# Fitting a helical minibinder to a DUF2267 protein

A phenylalanine on one of the target's helices is the only aromatic side chain in the patch this binder covers. Around it lie leucines, alanines, a few polar residues and a proline-rich loop. The target is a DUF2267 domain-containing protein from Actinomycetota, possibly a single domain of it.

Target sequence: MNYDEALTKVQRATGVSSREEAQQLALAFLRTLGERLSGGETFDLASQLPLHLAEALPPLGSGEPFGVQEFYRRLAHRTGTDEQTAALHTRALMSLLREAVTGTAYAHVLAQLPQEYADLATGPAARE

Starting binder, 88 residues: DNEIIKELYKKLEKLIEKGYKDVSSNEDLRKSYKELLKDLRKSRREVIELIKKDGELSEEELKEISEMLSSLLIRLLRIKEEAEEANQ

Structure prediction before any mutation:
């Protein structure tokens, strides 16, 4: 998935009004994810992302052990939205991340995250 | 962790070597891959010496190493992007 494809998909999945807004949302999401993840998982993701998105995801993650509500709070703050909007954006962007990477990278990310993150990524289908 | 850092250098080295093999006829791109590989090996050597000196890396040292790895990875991704454009 190249950079232009990624931003088009972000804009479509989130409904943001501009390509610049889609870019800022994607960068904010990856930065927040990099703070949550630890070790080589951020490297494995960054090595498979387009150049300009990979810059937001340092190869050594910070490993801060916050839950999904703090994730939403950080994303909302960085994007100028509320936490409910950030939750919808996170769900969409996790799904796109699954499409963007290959091998075991996505599964290893989910293995680091508490159940509340995994339920968000699997979405309503798990309830039905 | 010192082992995670060593593994990241090894992974990055393999990615650079693969990129170099994939560029058969473009001397500028091959030169770029060779220079990146040389810089990676120098960076890895410096980090190994730092680990030997202290045994345990400080928070500041970990941040510096993360920045060095990020710089090397971004350079790799830039060369790959150029290689893809050259083949179109």
């Amino acid at each position: 998935m190249n950079y232009d494809e990624a931003l088009t998909k972000v804009q479509r999945a989130t409904g943001v009004s501009s390509r610049e807004e889609a870019q800022q949302l994607a960068l904010a999401f990856l930065r927040t994810l990099g703070e949550r993840l630890s070790g080589g998982e951020t490297f494995d993701l960054a090595s498979q992302l387009p150049l300009h998105l990979a810059e937001a995801l340092p190869p050594l993650g910070s490993g801060e052990p916050f839950g999904v509500q703090e994730f939403y709070r950080r994303l909302a703050h960085r994007t100028g939205t509320d936490e409910q909007t950030a939750a919808l954006h996170t769900r969409a962007l996790m799904s796109l991340l699954r499409e963007a990477v290959t091998g075991t990278a996505y599964a290893h990310v989910l293995a680091q995250l508490p159940q509340e993150y995994a339920d968000l990524a699997t979405g309503p289908a798990a309830r039905e | 962790d010192n082992e995670i850092i060593k593994e990241l250098y090894k992974k990055l080295e393999k990615l650079i070597e693969k990129g170099y093999k994939d560029v058969s006829s473009n001397e500028d791109l091959r030169k770029s891959y060779k220079e990146l590989l040389k810089d990676l090996r120098k960076s890895r050597r410096e980090v190994i010496e730092l680990i030997k000196k202290d045994g345990e890396l400080s928070e500041e040292e970990l941040k510096e190493i993360s920045e060095m790895l990020s710089s090397l990875l971004i350079r790799l991704l830039r060369i790959k992007e150029e290689a893809e454009e050259a083949n179109q």

Every structure and binding outcome here comes from prediction rather than experiment.

The binder's first helix sets Leu8, Lys11, Leu12 and Leu15 against that phenylalanine, Phe43, and Lys11 forms a salt bridge with the target's Asp44. Its third helix runs from the target's Leu60 to Leu51. All changes are in the binder, and each mutant is compared with the working design, the best so far.

## Ile4 to Ser and Glu81 to Arg

What follows from Ile4 to Ser in the first helix and Glu81 to Arg in the third?

Prediction: Binding is weaker. Arg81 gains a hydrogen bond to the target's His52, but little Ser4 gives up isoleucine's contact with the target's Gly39, and binder Leu69 leaves the target's Pro59. The losses may outweigh the new bond.

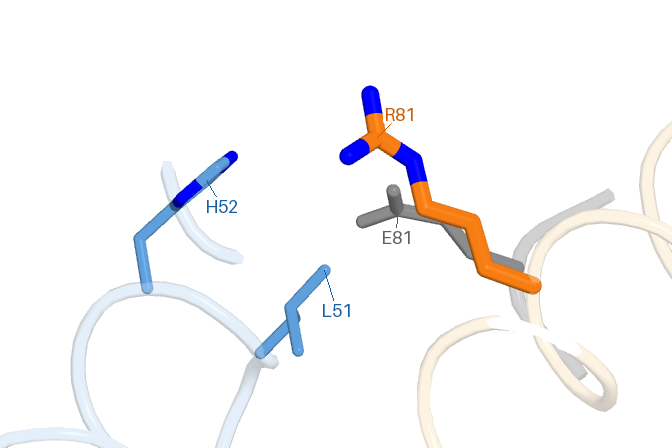
Glu81 to Arg near Leu51 and His52, with the old side chain gray, the new one orange and target residues blue. Throughout, dashed lines are the polar contacts of just the one model drawn; the text counts only contacts that most of the models share.

## Leu77 to Tyr

How does Leu77 to Tyr, an aromatic ring in the third helix, fare?

Prediction: Affinity decreases sharply. Leu77 lies against the target's Leu51, whereas the tyrosine mutant cannot be placed reliably. A rigid ring is probably too bulky for this spot.

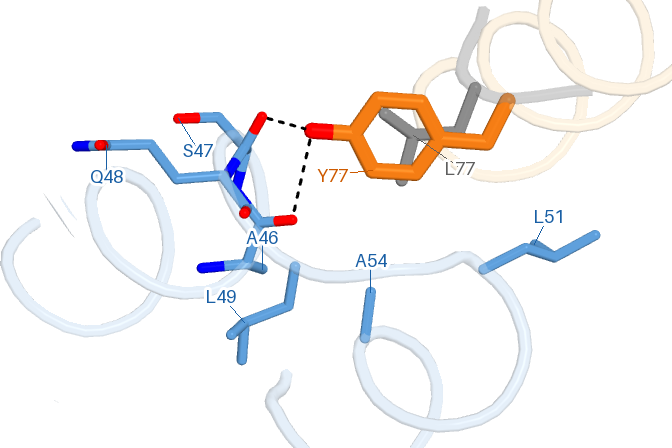
Leu77 to Tyr near the target's Ser47, Leu51 and Ala54.

## Ile5 to Met and Leu73 to Arg

What do Ile5 to Met and Leu73 to Arg do together?

Prediction: They greatly destabilize the complex, leaving its arrangement uncertain. Ile5 only grazes the target's Leu60, while Leu73 meets its Phe43, Ala46 and Ser47. Burying a charge there is the likelier problem, though neither change is tested alone.

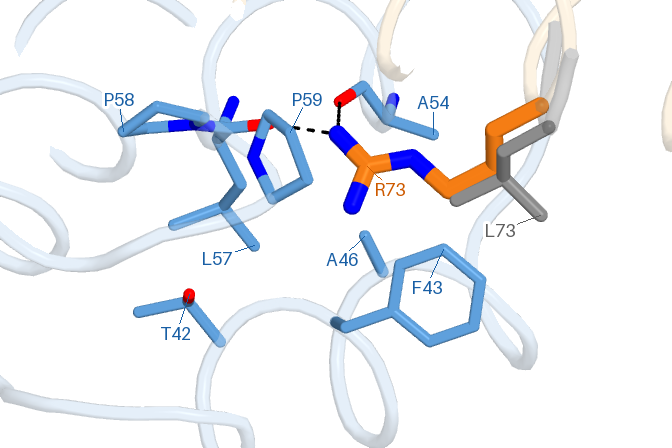
Leu73 to Arg near the target's Phe43, Ala46 and Pro59.

## Leu73 to Val and Leu77 to Phe

What if Leu73 to Val shrinks one side chain while Leu77 to Phe enlarges another?

Prediction: The modelled interaction gets much weaker, with no dependable fit. Both remain hydrophobic, but valine may fall short of the target's Phe43 and phenylalanine may crowd its Leu51.

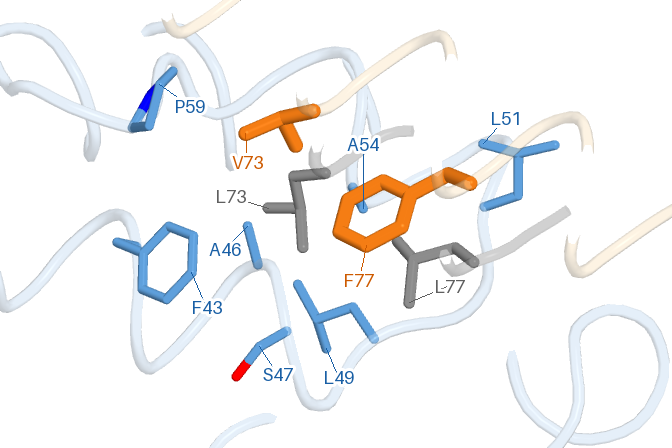
Leu73 to Val and Leu77 to Phe near the target's Phe43, Ala46 and Leu51.

## Leu73 to Gln and Ile74 to Asp

What comes of two polar neighbours, Leu73 to Gln and Ile74 to Asp?

Prediction: Binding is far weaker, and no clear complex emerges. Ile74 normally touches the target's Leu51, Ala54 and Glu55. The pair removes hydrophobic surface, and aspartate may also repel that glutamate.

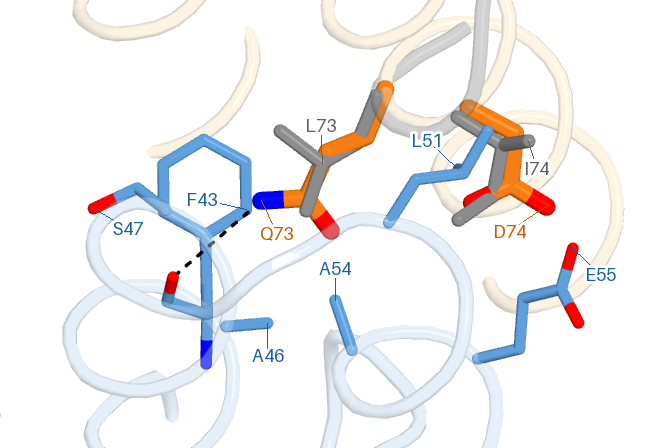
Leu73 to Gln and Ile74 to Asp near the target's Phe43, Leu51 and Glu55.

## Leu69 to Asp and Leu77 to Met

How does Leu69 to Asp combine with Leu77 to Met?

Prediction: The mutant is far inferior by the score, and its placement is unresolved. The original leucines cover the target's Pro59 and Leu51. Aspartate is a poor partner for a proline ring, but flexible methionine could share the blame.

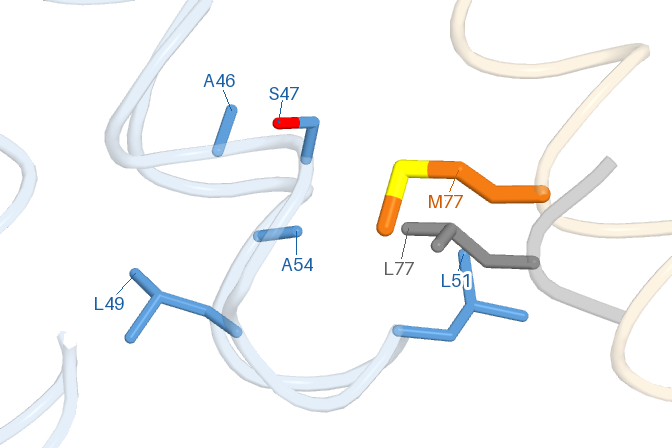
Leu77 to Met near the target's Ala46, Leu51 and Ala54.

## Ile4 to Gln and Arg78 to Lys

Where do Ile4 to Gln and the charge-preserving Arg78 to Lys lead?

Prediction: Affinity decreases. Gln4 still reaches the target's Gly39, and Lys78 meets its Leu51 more fully than arginine does, but binder Ile74 loses the target's Ala54. These small shifts offer no clear explanation.

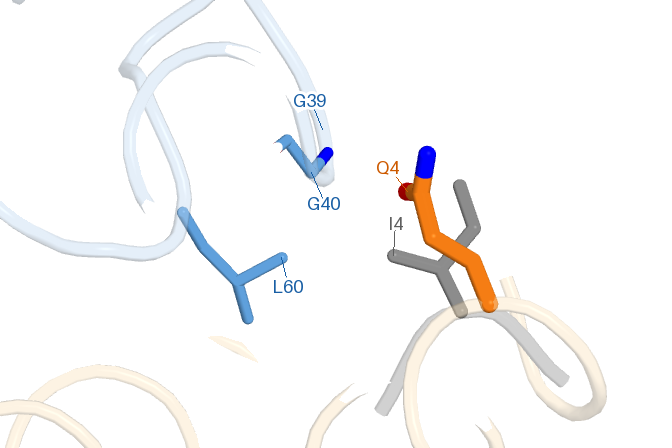
Ile4 to Gln near the target's Gly39, Gly40 and Leu60.

## Ser66 to Leu and Arg78 to Leu

What is the effect of two more leucines, Ser66 to Leu and Arg78 to Leu?

Prediction: They destabilize the complex. Leu66 adds the target's Pro59 to serine's contact with Leu60, and Leu78 settles against its Leu51. However, binder Leu15, Leu69 and Ile74 lose the target's Phe43, Pro59 and Ala54, respectively. Local gains seem to disturb the wider fit.

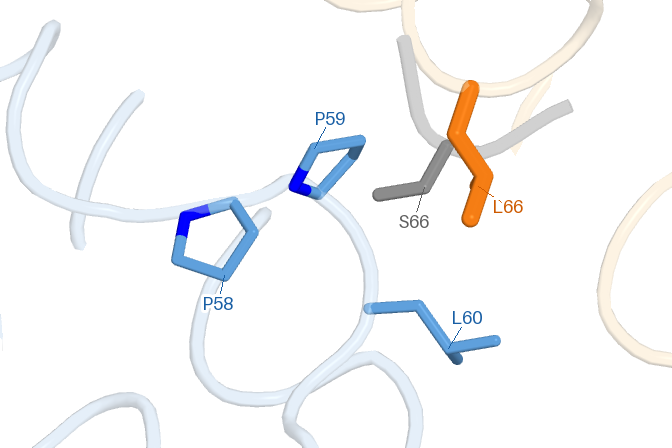
Ser66 to Leu near the target's Pro58, Pro59 and Leu60.

## Ile4 to Val

Does Ile4 to Val, the removal of one carbon, matter?

Prediction: Binding is essentially unchanged. Valine keeps the contact with the target's Gly39, so the extra carbon appears dispensable. The working design retains isoleucine.

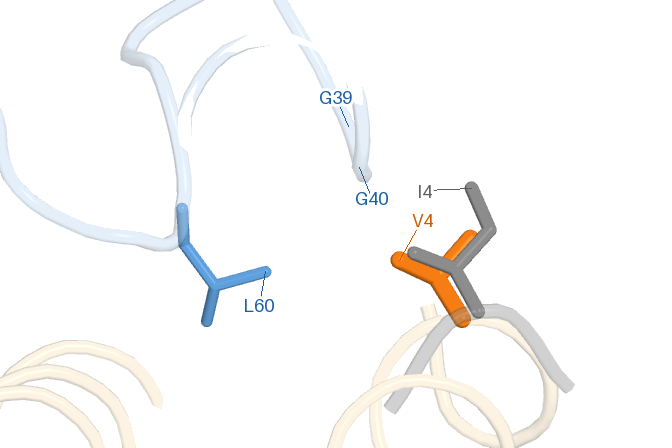
Ile4 to Val near the target's Gly39, Gly40 and Leu60.

## Leu69 to Ile and Leu77 to Trp

What happens with Leu69 to Ile alongside Leu77 to Trp?

Prediction: Affinity decreases steeply, and the binder finds no convincing position. Isoleucine reshapes the side chain facing the target's Pro59, while tryptophan brings a double ring to its Leu51. The tyrosine result makes tryptophan the main suspect.

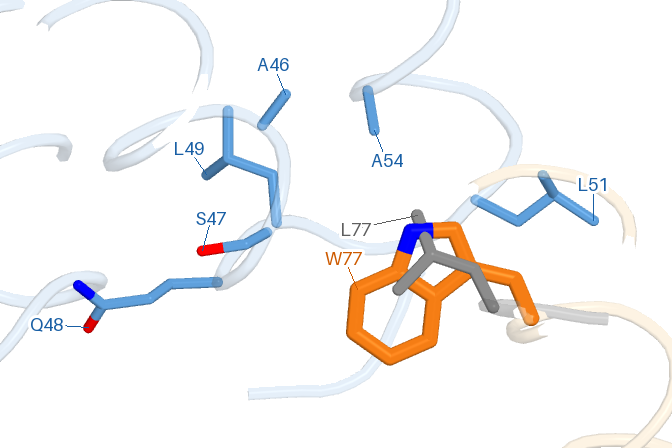
Leu77 to Trp near the target's Ser47, Leu51 and Ala54.

## Ser70 to His and Leu77 to Ile

How does the third helix take Ser70 to His and Leu77 to Ile?

Prediction: The modelled interaction gets stronger, and this becomes the working design. Ser70 touches only the target's Pro59; His70 also reaches Glu55 and Pro58 and hydrogen-bonds to the Ala54 backbone. Ile77 keeps the contact with the target's Leu51, whose backbone gains a hydrogen bond from binder Glu81. These gains apparently offset binder Leu69 leaving Pro59 and Ile74 leaving Leu51, though the credit cannot be divided between the changes.

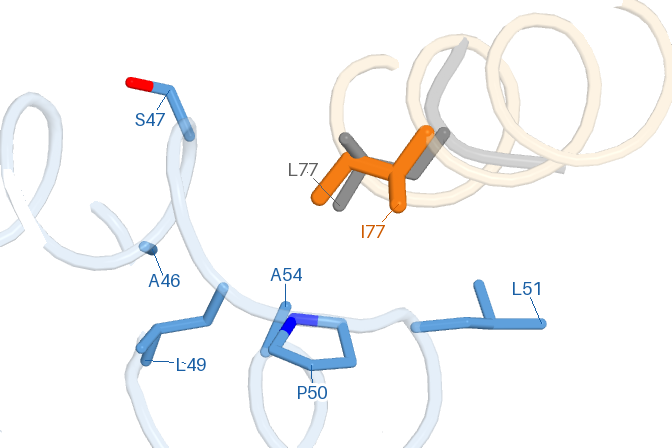
Leu77 to Ile near the target's Pro50, Leu51 and Ala54.

## His70 to Phe and Leu73 to Tyr

What do two six-membered rings, from His70 to Phe and Leu73 to Tyr, bring?

Prediction: Binding is much weaker, with no trustworthy arrangement. Phenylalanine cannot make histidine's hydrogen bond to the target's Ala54, and tyrosine may overfill the space beside its Phe43.

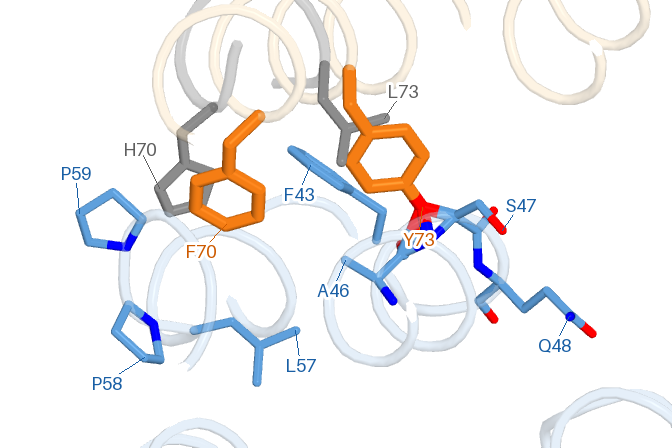
His70 to Phe and Leu73 to Tyr near the target's Phe43, Pro58 and Pro59.

## Leu8 to Val

What does Leu8 to Val, a shorter side chain in the first helix, do?

Prediction: Affinity increases, and Val8 joins the working design. It still touches the target's Phe43 and Leu60. Binder Leu69 now reaches Leu60 too, while Arg78 slips off the target's Leu51. The smaller residue may let the helices settle more snugly around the loop.

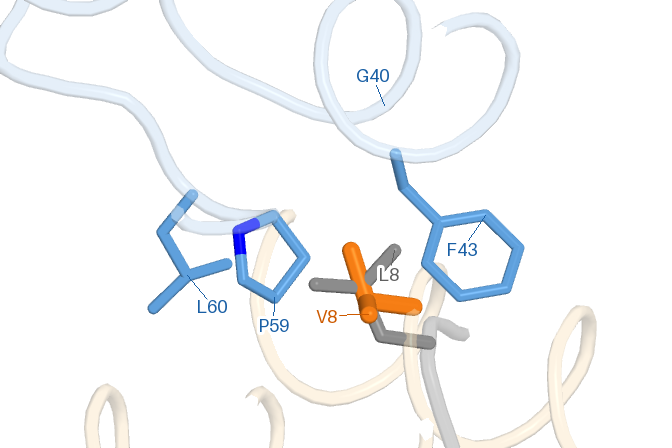
Leu8 to Val near the target's Phe43, Pro59 and Leu60.

## His70 to Ile and Leu73 to Tyr

And if His70 to Ile accompanies Leu73 to Tyr?

Prediction: The pair severely destabilizes the complex, whose geometry becomes doubtful. Isoleucine cannot hydrogen-bond to the target's Ala54 either, and tyrosine replaces a leucine now touching its Phe43, Ala46, Ser47 and Pro59. Either change could be responsible.

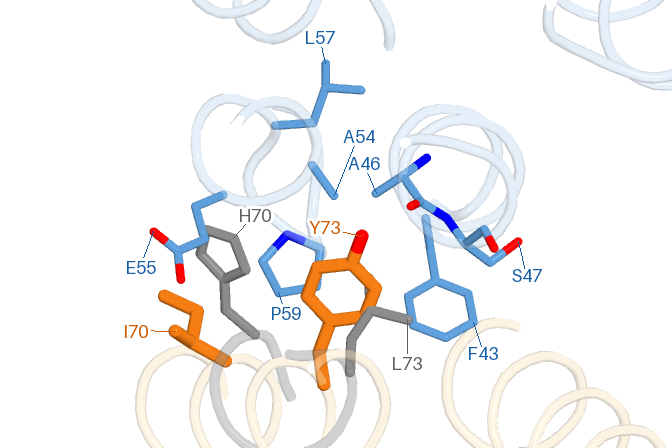
His70 to Ile and Leu73 to Tyr near the target's Phe43, Ala54 and Pro59.

## Ser66 to Asn and Lys80 to Arg

How do two polar exchanges, Ser66 to Asn and Lys80 to Arg, compare?

Prediction: The mutant is superior by the score, and both changes are kept. The old side chains only brush the target. Asn66 rests on the target's Leu60 and hydrogen-bonds to the backbone there and at Gly61, while Arg80 bonds to the backbone of its Ser47. Both plausibly help by satisfying exposed backbone groups.

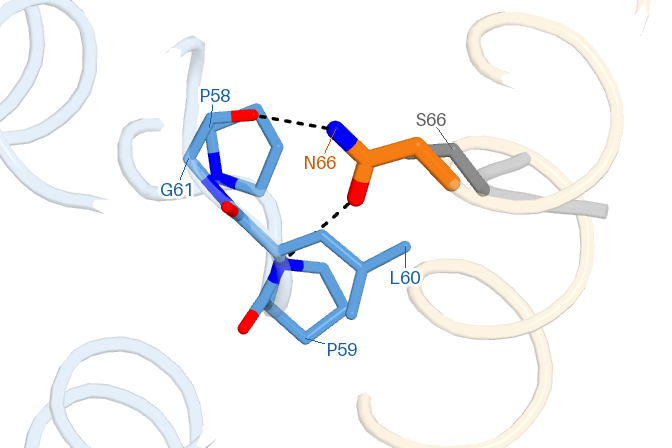
Ser66 to Asn near the target's Pro59, Leu60 and Gly61.

## Ile77 to Phe and Glu81 to Arg

What results from Ile77 to Phe with the charge reversal Glu81 to Arg?

Prediction: The modelled interaction gets far weaker. Phe77 spreads beyond the target's Leu51 to Ser47 and Ala54, binder His70 bonds to the target's Glu55 backbone, and binder Arg78 forms a salt bridge with that glutamate. Yet binder positions 80 and 81 lose their hydrogen bonds to the Ser47 and Leu51 backbones. The ring may wedge this end of the helix away, although arginine could contribute.

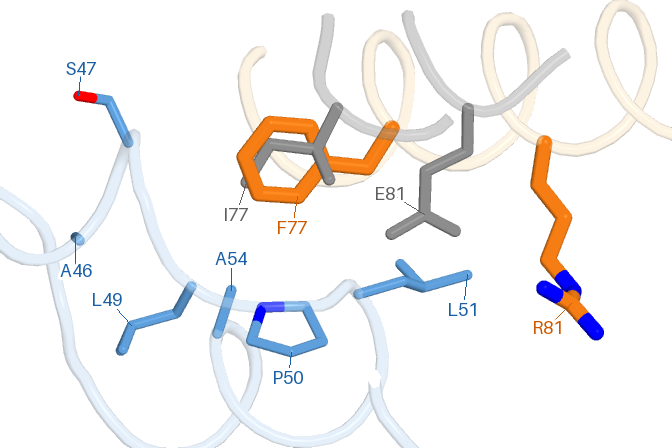
Ile77 to Phe and Glu81 to Arg near the target's Ser47, Leu51 and Ala54.

## Glu46 to Lys and Ser71 to Glu

What about Glu46 to Lys in the second helix and Ser71 to Glu in the third?

Prediction: Affinity stays about level, and neither change is kept. Neither position makes a lasting contact with the target before or after, which probably explains the indifference.

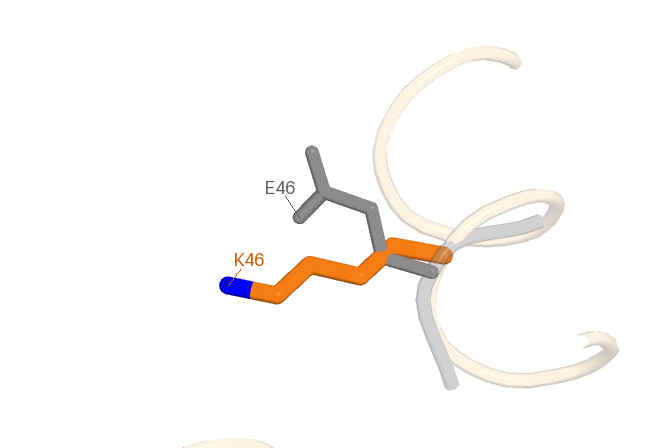
Glu46 to Lys, with no target residue close enough to be drawn.

## What this target wants from a binder

The best design carries Leu8 to Val, Ser66 to Asn, Ser70 to His, Leu77 to Ile and Lys80 to Arg. Its modelled interface is confident, and its predicted binding is much stronger than at the start.

Final binder: DNEIIKEVYKKLEKLIEKGYKDVSSNEDLRKSYKELLKDLRKSRREVIELIKKDGELSEEELKEINEMLHSLLIRLIRIREEAEEANQ

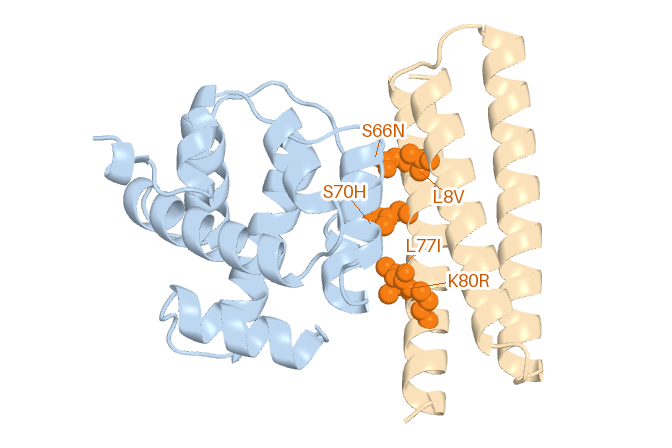
The final complex, with the target pale blue, the binder pale orange and the changed side chains as orange spheres.

The predictions favor an aliphatic centre. Binder Val8, Leu12, Leu15 and Leu73 surround the target's Phe43, with Lys11 alongside pairing with its Asp44; positions 11, 12 and 15 remain unvaried. Binder Leu69 meets the target's Leu60, Ile74 and Ile77 cover its Leu51, and either isoleucine or valine at position 4 suits its Gly39.

Around that centre, they favor polar side chains that reach the target's backbone: Asn66 to Leu60 and Gly61, His70 to Ala54, Arg80 to Ser47 and Glu81 to Leu51.

They disfavor aromatic rings at binder position 77, most directly tyrosine. Replacing Leu73, putting aspartate at 69 or 74, and putting arginine at 81 also accompany weaker predicted binding, though only in paired changes. A new contact appears worthwhile only when the rest of the interface stays well seated.